# Mutations in an antibody Fv modelled against a Sphingomonas LytTR-type protein

The target was an HTH LytTR-type domain-containing protein from an unclassified Sphingomonas.

Target sequence: MDFWVPYRGSVIRLATDRIERIEAERDYIRIIGEGRSYLLRATLGDMESRLASQSFVRIHRSTVIDLTRIKGMRHVGAGAWVVIDADDTERPVGRNYLSGIRHRLRL

Starting Fv, with heavy and light chains each numbered sequentially: VH: EVQLLESGGGLVQPGGSLRLSCAASGFEFPIFVMSWVRQAPGKGLEWVSAISQRGLTTYYADSVKGRFTISRDNSKNTLYLQMNSLRAEDTAVYYCARSPFIKSVLLNLWGRGTLVTVSS VL: QSVLTQPPSVSAAPGQKVTISCSGSSSNIGSGYVSWYQQLPGTAPKLLIYDNDDRASGIPDRFSGSKSGTSATLGITGLQTGDEADYYCGTWDSSLDAGVFGGGTKLTVL

Structure prediction before any mutation:
């Protein structure tokens, strides 16, 4: 599945295999991949549904990420968890999302 | 049932080739990193190769670089290892193993192994 | 000559405890996450511990893991004769860009 997103005054085709993550920003979402980002008026839940058959998972109320980019998960104390992105960036896992992610990854 | 099943092992002469297969079932194969680990008779485990979830990145132990090629077909839930220029020291049981993460030795599912014997 | 160094063997009596060490470097244990495997005779390895100290599903709490600096330790308490096996540590090595295992430790329960 591909997305059509506005970019610098044009509408371009963005393939889902180039998407690294999606972040919520108020009334917009920011689609991030390959050193670029694209602002789209949509909800994170809508994007999660559209990507549901693929390797994407919601890790936080504000973040959807491609599971295939995760190199680890780490407990950071007091029940808080992070995923470790391929670039070593640690991203928070929301309390309500932890068990689903671990189940899908067979942990 | 969640399982990995290796096949394709056998007896081969030095310099020969074999292709191993590993059939996966009972889990979402395309979201997992897949690995090959081998064990020579009476010896310890040796990590051989791994391939990322989409097959875009591959990793090899120095002992097999240039001779072995790991690949996968996510539509068939199958992992492969093409072994060329085989040597006596490649004689081992070859295990297929599953990991949830790239750049990790977290192997939480193993097959039963397939024996490769390289001998004249 | 394994990248990760384990003692070749350890032994203890039933009911006692034992530790198995795994010594590496900053490019592997020091920067990575250690897993431990049990291999019973004639069987495939089984994951015991991952991420240094997390038990795999179904593994009893008498198995424990820890990491300090460039070394990792598997602890086994309440030893049983069924614990006789070979034990391996494994982790990623960032300088080799590959996985590595220790040479294995044979545990004998006497």
């Amino acid at each position: 599945m591909d997305f059509w997103v506005p970019y610098r005054g044009s509408v371009i085709r963005l393939a889902t295999d180039r998407i690294e993550r999606i972040e919520a920003e108020r009334d917009y979402i920011r689609i991030i991949g390959e050193g670029r980002s694209y602002l789209l008026r949509a909800t994170l839940g809508d994007m999660e549904s559209r990507l549901a058959s693929q390797s994407f998972v919601r890790i936080h109320r504000s973040t959807v990420i491609d599971l295939t980019r995760i190199k680890g998960m780490r407990h950071v104390g007091a029940g808080a968890w992070v995923v470790i992105d391929a670039d070593d960036t640690e991203r928070p896992v929301g309390r309500n999302y932890l068990s689903g992610i671990r189940h899908r990854l067979r942990l | 049932e969640v399982q990995l099943l290796e096949s394709g092992g056998g007896l081969v002469q030095p310099g020969g080739s074999l292709r191993l297969s590993c059939a996966a079932s009972g889990f979402e194969f395309p979201i997992f990193v897949m690995s090959w680990v081998r064990q020579a008779p009476g010896k310890g485990l040796e990590w051989v190769s791994a391939i990322s979830q989409r097959g875009l990145t591959t990793y090899y132990a120095d002992s097999v670089k240039g001779r072995f090629t790991i690949s996968r077909d996510n539509s068939k839930n199958t992992l492969y290892l093409q072994m060329n220029s085989l040597r006596a020291e490649d004689t081992a049981v070859y295990y297929c193993a599953r990991s949830p993460f790239i750049k990790s030795v977290l192997l939480n599912l193993w097959g039963r192994g397939t024996l490769v014997t390289v001998s004249s | 000559q394994s990248v990760l160094t384990q003692p070749p063997s350890v032994s203890a009596a039933p009911g006692q405890k034992v530790t198995i060490s795994c010594s590496g470097s900053s490019s592997n244990i020091g920067s990575g996450y250690v897993s431990w495997y049990q291999q019973l005779p004639g069987t495939a390895p089984k994951l015991l511990i991952y991420d240094n100290d997390d038990r795999a599903s179904g593994i009893p709490d008498r198995f424990s893991g820890s990491k300090s600096g460039t070394s990792a330790t598997l602890g086994i308490t309440g030893l049983q004769t069924g614990d006789e096996a070979d034990y391996y540590c494994g982790t990623w090595d960032s300088s080799l860009d590959a996985g590595v295992f220790g040479g294995g430790t044979k545990l004998t329960v006497l």

Every structure and effect was predicted by computer, and none was measured in the laboratory.

## 1. Heavy R98K

Heavy R98K, in CDR-H3, weakened predicted binding. Heavy Arg98 had rested against target Arg106 despite their shared positive charge. Lysine kept the charges close but gave up the packing, so arginine's flat guanidinium group may have offset the repulsion. Heavy Gly26 also lost its backbone hydrogen bond to target Arg106, while heavy Arg54 gained a bond to target Ser55. The starting design remained the baseline.

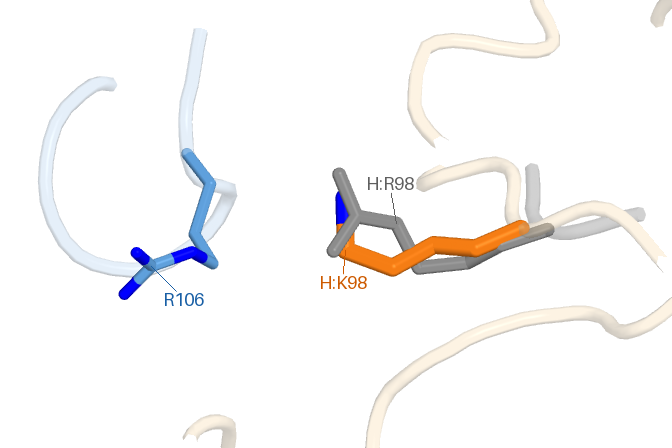
Heavy R98K beside target Arg106, with the old side chain in gray, the new one in orange and the target in blue. Dashes in these pictures mark polar contacts in a single prediction; only those that persist from model to model count as bonds in the text.

## 2. Heavy R54L

With heavy R54L in CDR-H2, predicted affinity was lower. Heavy Arg54 had formed a salt bridge with target Asp66 and lain against target Asp17, hydrogen bonding to its backbone. Leucine, which has neither a charge nor a side-chain donor to offer this acidic patch, made no lasting contact.

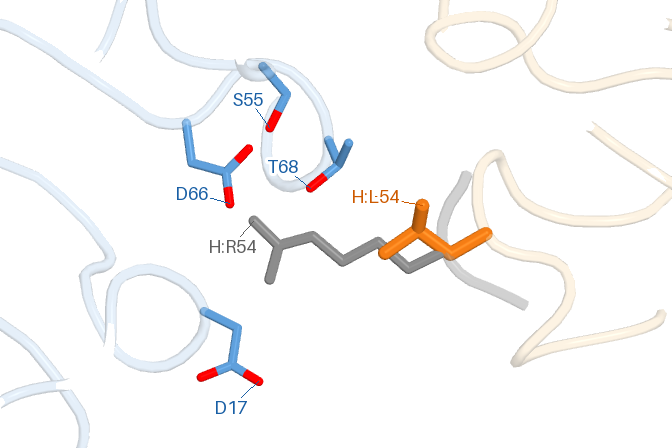
Heavy R54L with target Asp17, Ser55, Asp66 and Thr68.

## 3. Heavy F27R, heavy F32Y and light Y33L

This mutant combined heavy F27R and F32Y in CDR-H1 with light Y33L in CDR-L1, and its predicted binding was far weaker. In the baseline, heavy Phe27 only grazed target Arg106, heavy Phe32 sat against target Leu105 and Arg106, and light Tyr33 met target Arg74 and Ile84. The mutant could not be placed reliably on the target, and the loss could not be assigned to any one mutation.

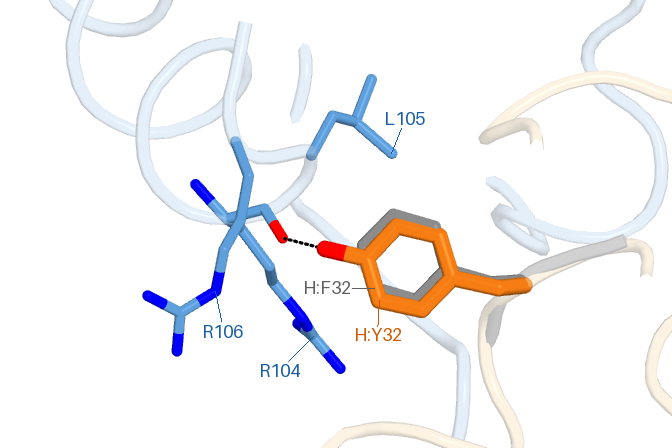
Heavy F32Y with target Arg104, Leu105 and Arg106.

## 4. Heavy R54F

Heavy R54F put an aromatic ring in CDR-H2 and lowered predicted affinity. No dependable binding geometry emerged. Phenylalanine is bulky, but it cannot reproduce arginine's salt bridge to target Asp66 or its hydrogen bond to target Asp17. As with leucine, a hydrophobic side chain appeared to be a poor replacement for these polar interactions.

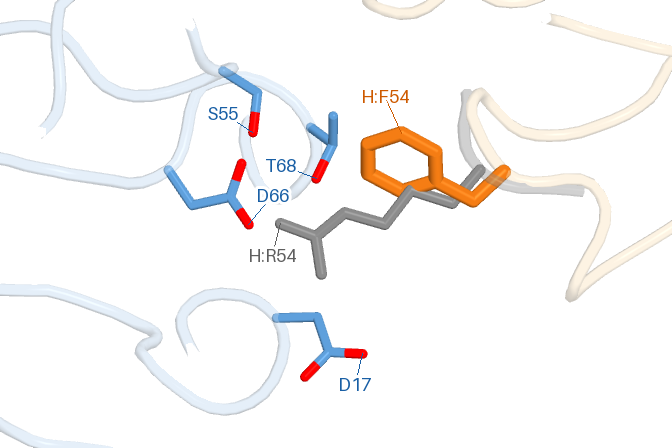
Heavy R54F with target Asp17, Ser55, Asp66 and Thr68.

## 5. Heavy F101Y, light Y33D and light D54E

Together, heavy F101Y, light Y33D and light D54E strengthened predicted binding, and this mutant became the baseline. In CDR-H3, heavy Tyr101 kept the phenylalanine's contacts with target Ile70, Lys71, Gly72 and Leu107, but not those with Met73 and Leu105. Light Asp33 gave up the tyrosine's packing against target Arg74 and Ile84. In CDR-L2, light Glu54 brushed target Trp81, as the aspartate had, and just reached target Arg102. Heavy Arg54 lost its bond to the backbone of target Asp17.

These changes, mostly losses, did not explain the gain. Added negative charge may have suited the arginine-rich surface, but none of the mutations was tested alone.

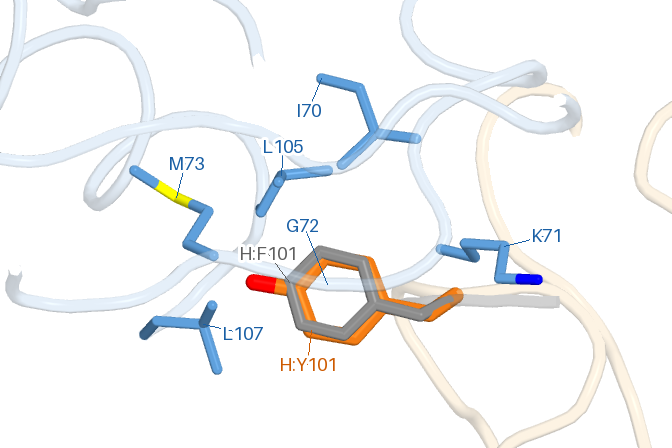
Heavy F101Y with target Ile70 to Met73, Leu105 and Leu107.

## 6. Heavy P100W

After heavy P100W in CDR-H3, predicted affinity was much lower. Heavy Pro100 had nestled against target Leu105 and Leu107, whereas the mutant had no reliable placement. The large indole ring probably did not fit where the compact proline had met the two leucines.

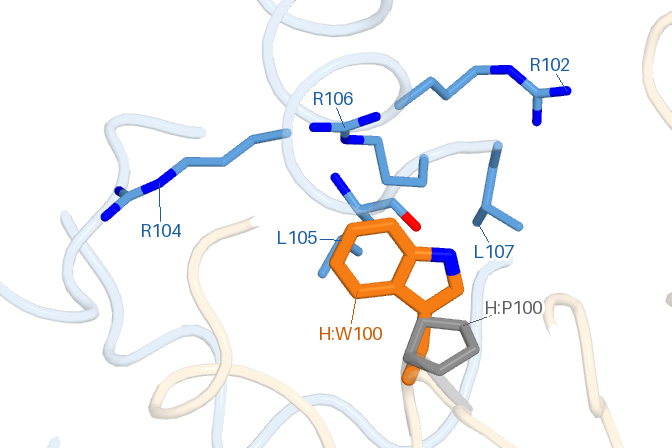
Heavy P100W laid onto the earlier design's pose, with target Arg102 and Arg104 to Leu107.

## 7. Heavy L106K

The CDR-H3 mutation heavy L106K left predicted binding essentially unchanged and was not kept. Leucine had made hydrophobic contact with target Leu107, which lysine only skimmed. Heavy Gly26 lost its bond to target Arg106, and heavy Tyr101 drew away from target Ile70 and Lys71. In exchange, heavy Ile31 reached target Leu67, and heavy Gln53 hydrogen bonded to the backbone of target Leu67 and Ile70. The gains and losses may have cancelled.

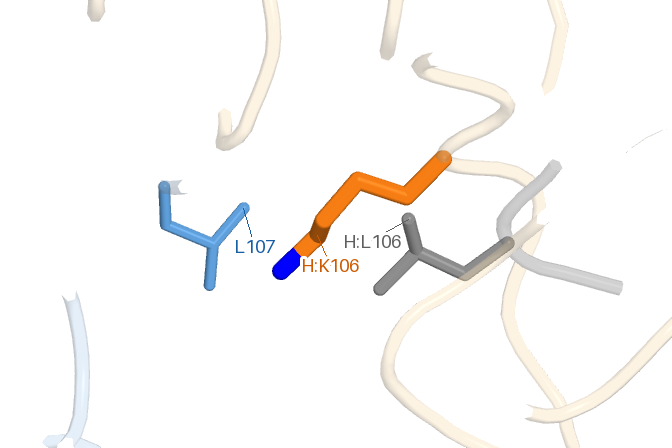
Heavy L106K beside target Leu107.

## 8. Heavy I31S

Heavy I31S, in CDR-H1, made predicted binding far weaker. The isoleucine had been in contact with target Ser55 and Arg104, while the mutant's position on the target was uncertain. Small, polar serine presumably lacked the nonpolar bulk to fill that space.

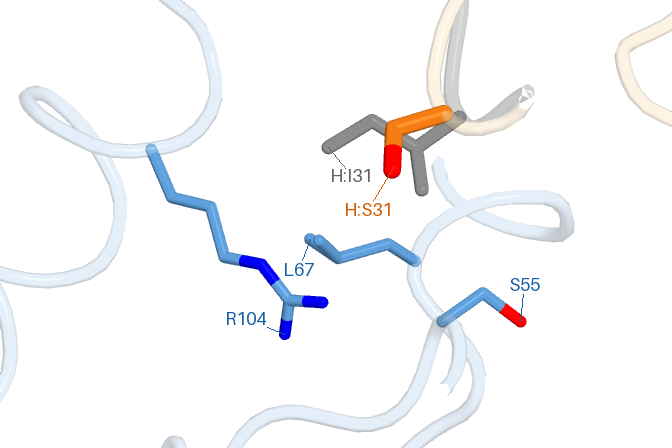
Heavy I31S laid onto the earlier design's pose, with target Ser55, Leu67 and Arg104.

## 9. Light D97N

Light D97N removed a negative charge from CDR-L3 and gave higher predicted affinity, so it was carried into the baseline. Neither aspartate nor asparagine engaged the target consistently, which suggested an indirect effect.

Elsewhere, heavy Ile31 gained contact with target Leu67, heavy Gln53 bonded to the backbone of target Leu67 and Ile70, and heavy Tyr101 released target Ile70 and Lys71. The same shift had accompanied heavy L106K, but here the heavy Gly26 bond and heavy Leu106 packing survived, which may account for the different outcome.

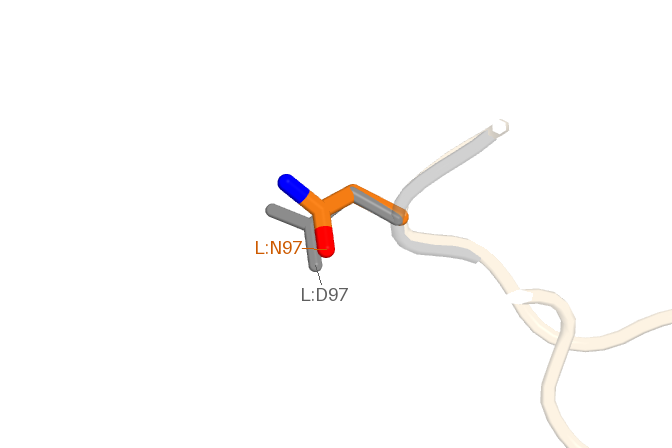
Light D97N, with the old binder laid onto the new pose and no target residue near enough to draw.

## 10. Heavy P30V, F32L and R98Q

The mutant carrying heavy P30V, F32L and R98Q had much lower predicted affinity. In CDR-H1, heavy Val30 pressed on target Thr68, which proline had only grazed, and heavy Leu32 still met target Leu105 and Arg106. Heavy Gln98 removed the like-charge pairing with target Arg106 but scarcely reached that residue. Heavy Val2 and Phe27 now lay against it, and its bond to heavy Gly26 was lost.

The parallel with heavy R98K suggested that the original arrangement around target Arg106 mattered, although the three mutations could not be separated.

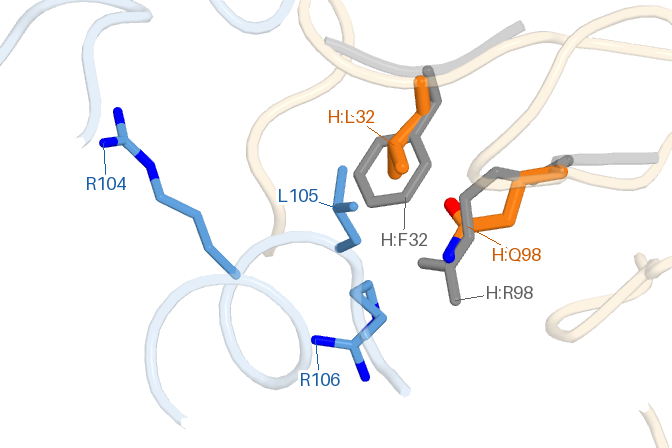
Heavy F32L and R98Q with target Arg104, Leu105 and Arg106.

## 11. Heavy R54S

When heavy R54S shortened this CDR-H2 side chain, predicted binding became far weaker. In the current baseline, heavy Arg54 formed a salt bridge with target Asp66, bonded to target Thr68 and the Asp17 backbone, and leaned on target Thr68 and the like-charged Arg69. Serine held none of these contacts.

Heavy Gln53 also lost its bonds to the target backbone, and heavy Ile31 left target Leu67. New packing of heavy Tyr101 against target Ile70, Lys71 and Leu107 did not compensate. All three replacements of heavy Arg54 thus pointed to a need for its reach and positive charge.

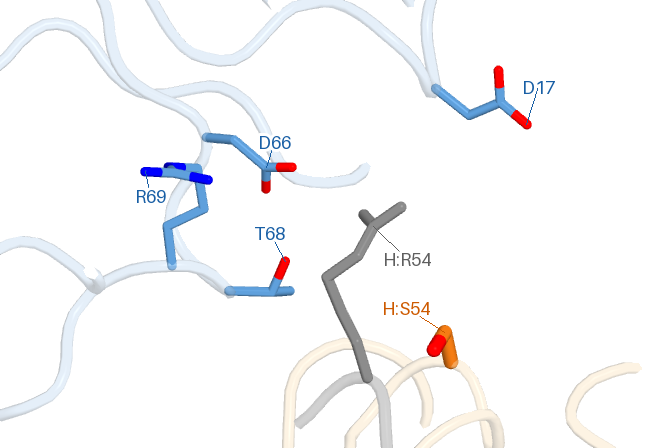
Heavy R54S with target Asp17, Asp66, Thr68 and Arg69.

## 12. Heavy F32Y

On its own, heavy F32Y sharply lowered predicted affinity. The CDR-H1 phenylalanine had lain against target Leu105 and Arg106, and no trustworthy complex was obtained with tyrosine. The added hydroxyl may have been crowded or buried without a partner. This mutation could have sufficed to weaken mutant 3, although the baseline differed.

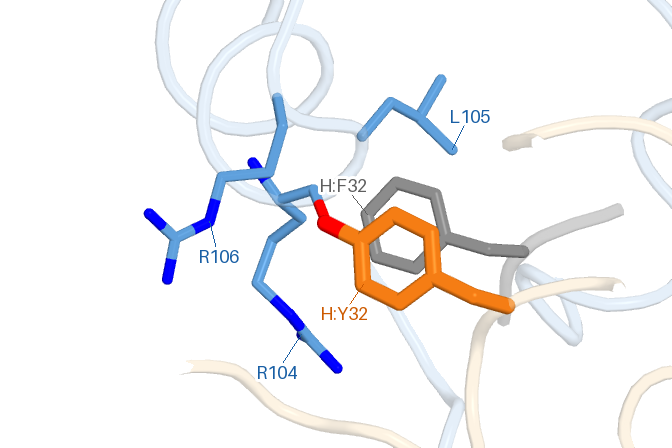
Heavy F32Y beside target Arg104, Leu105 and Arg106.

## 13. Heavy I31L, heavy Y101F and light N52D

Combining heavy I31L, the reversion heavy Y101F and light N52D gave much weaker predicted binding. Heavy Leu31 touched target Ser55, Leu67 and Arg104, as isoleucine had, and light residue 52 in CDR-L2 made no stable contact in either form. Heavy Phe101 extended the tyrosine's footprint on target Gly72 and Met73 to include Ile70, Lys71, Leu105 and Leu107.

However, heavy Gln53 lost its bonds to the target backbone, and heavy Arg54 lost its bond to target Thr68. Broader packing apparently could not replace these hydrogen bonds, though the mutation responsible was not identified.

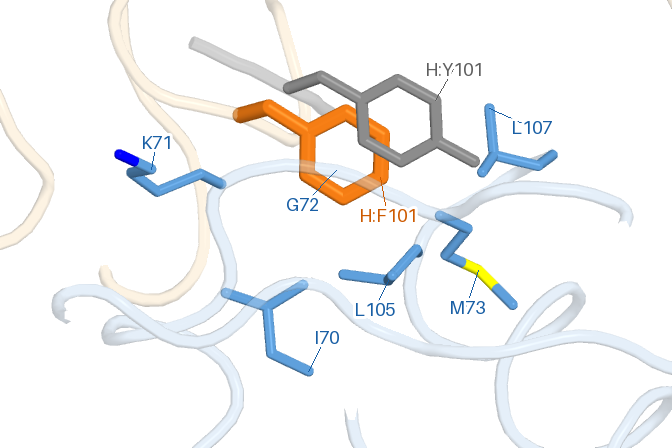
Heavy Y101F with target Ile70 to Met73, Leu105 and Leu107.

## 14. Heavy P100V

With heavy P100V in CDR-H3, predicted affinity stayed about level, and the baseline was retained. Valine, also small and nonpolar, preserved proline's contacts with target Leu105 and Leu107. Target Lys71 gained packing from heavy Tyr101 but lost its backbone-to-backbone hydrogen bond with heavy Ile102. The proline ring itself therefore seemed dispensable.

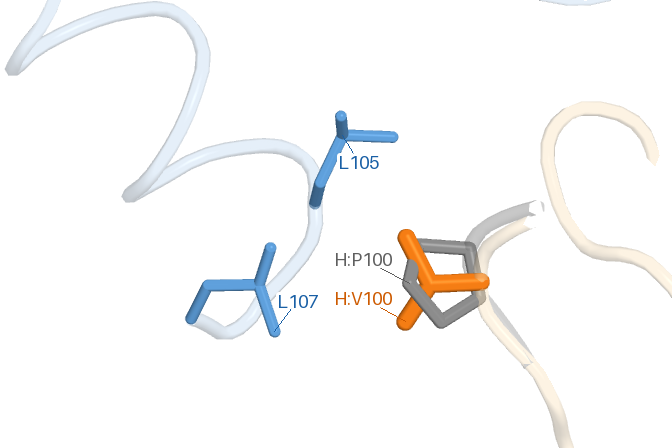
Heavy P100V with target Leu105 and Leu107.

## 15. Heavy Q53D

Heavy Q53D, in CDR-H2, greatly weakened predicted binding. Glutamine had rested on target Thr68 while bonding to the backbone of target Leu67 and Ile70. The mutant's contacts could not be modelled with confidence. Aspartate is shorter, charged and lacks the amide donor, so it probably could not make the same bonds.

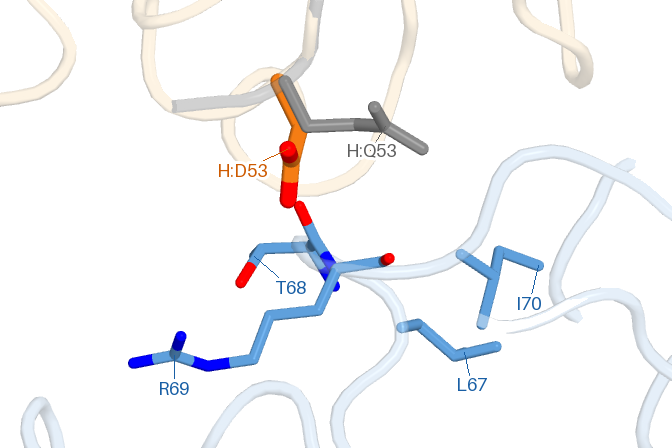
Heavy Q53D laid onto the earlier design's pose, with target Leu67, Thr68, Arg69 and Ile70.

## 16. Heavy P100E

For heavy P100E in CDR-H3, predicted affinity was far lower. No convincing bound arrangement was found, plausibly because a carboxylate was ill suited to proline's place against target Leu105 and Leu107. Alongside the tryptophan and valine results, this implied that the site preferred a residue both small and nonpolar.

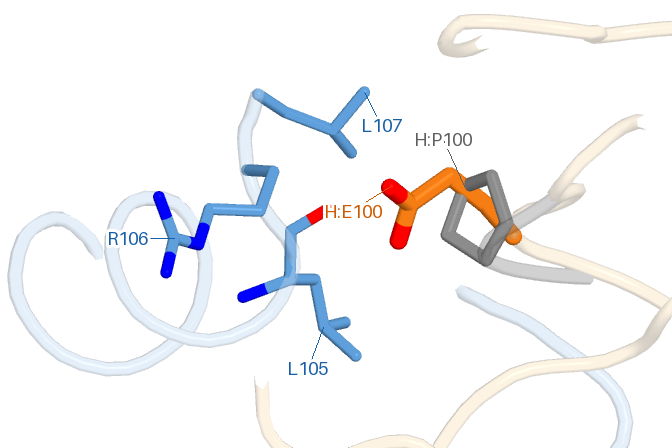
Heavy P100E laid onto the earlier design's pose, with target Leu105, Arg106 and Leu107.

## Final design and the target's preferences

The best design was mutant 9, which carried heavy F101Y and light Y33D, D54E and D97N. Its predicted binding was far stronger than that of the starting Fv, and its interface was modelled with confidence.

Final sequence: VH: EVQLLESGGGLVQPGGSLRLSCAASGFEFPIFVMSWVRQAPGKGLEWVSAISQRGLTTYYADSVKGRFTISRDNSKNTLYLQMNSLRAEDTAVYYCARSPYIKSVLLNLWGRGTLVTVSS VL: QSVLTQPPSVSAAPGQKVTISCSGSSSNIGSGDVSWYQQLPGTAPKLLIYDNDERASGIPDRFSGSKSGTSATLGITGLQTGDEADYYCGTWDSSLNAGVFGGGTKLTVL

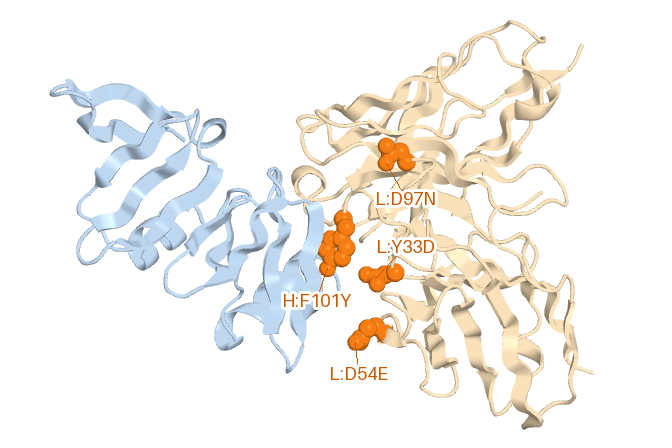
The whole final complex, with the target in pale blue, the binder in pale orange and the side chains that differ from the start as orange spheres.

The predictions favored an interface carried mainly by the heavy chain. Its polar part relied on a long, positive heavy Arg54 facing target Asp17, Asp66 and Thr68, and on the neutral amide of heavy Gln53 reaching the backbone of target Leu67 and Ile70. Around target Arg104 to Leu107, the preferred heavy residues were a bulky aliphatic Ile31, an unsubstituted aromatic Phe32, Arg98 despite its charge, and a compact proline or valine at position 100. Heavy Tyr101 with acidic light residues 33 and 54 was favored as a set, and neutral light Asn97 helped without direct contact.

In the heavy chain, the predictions argued against replacing Arg54 or Arg98, shrinking Ile31 to serine, adding a hydroxyl to Phe32, placing an acid at position 53 or 100, and putting a large ring at position 100. Wider packing by heavy residue 101 did not raise predicted affinity when CDR-H2 hydrogen bonds were lost at the same time.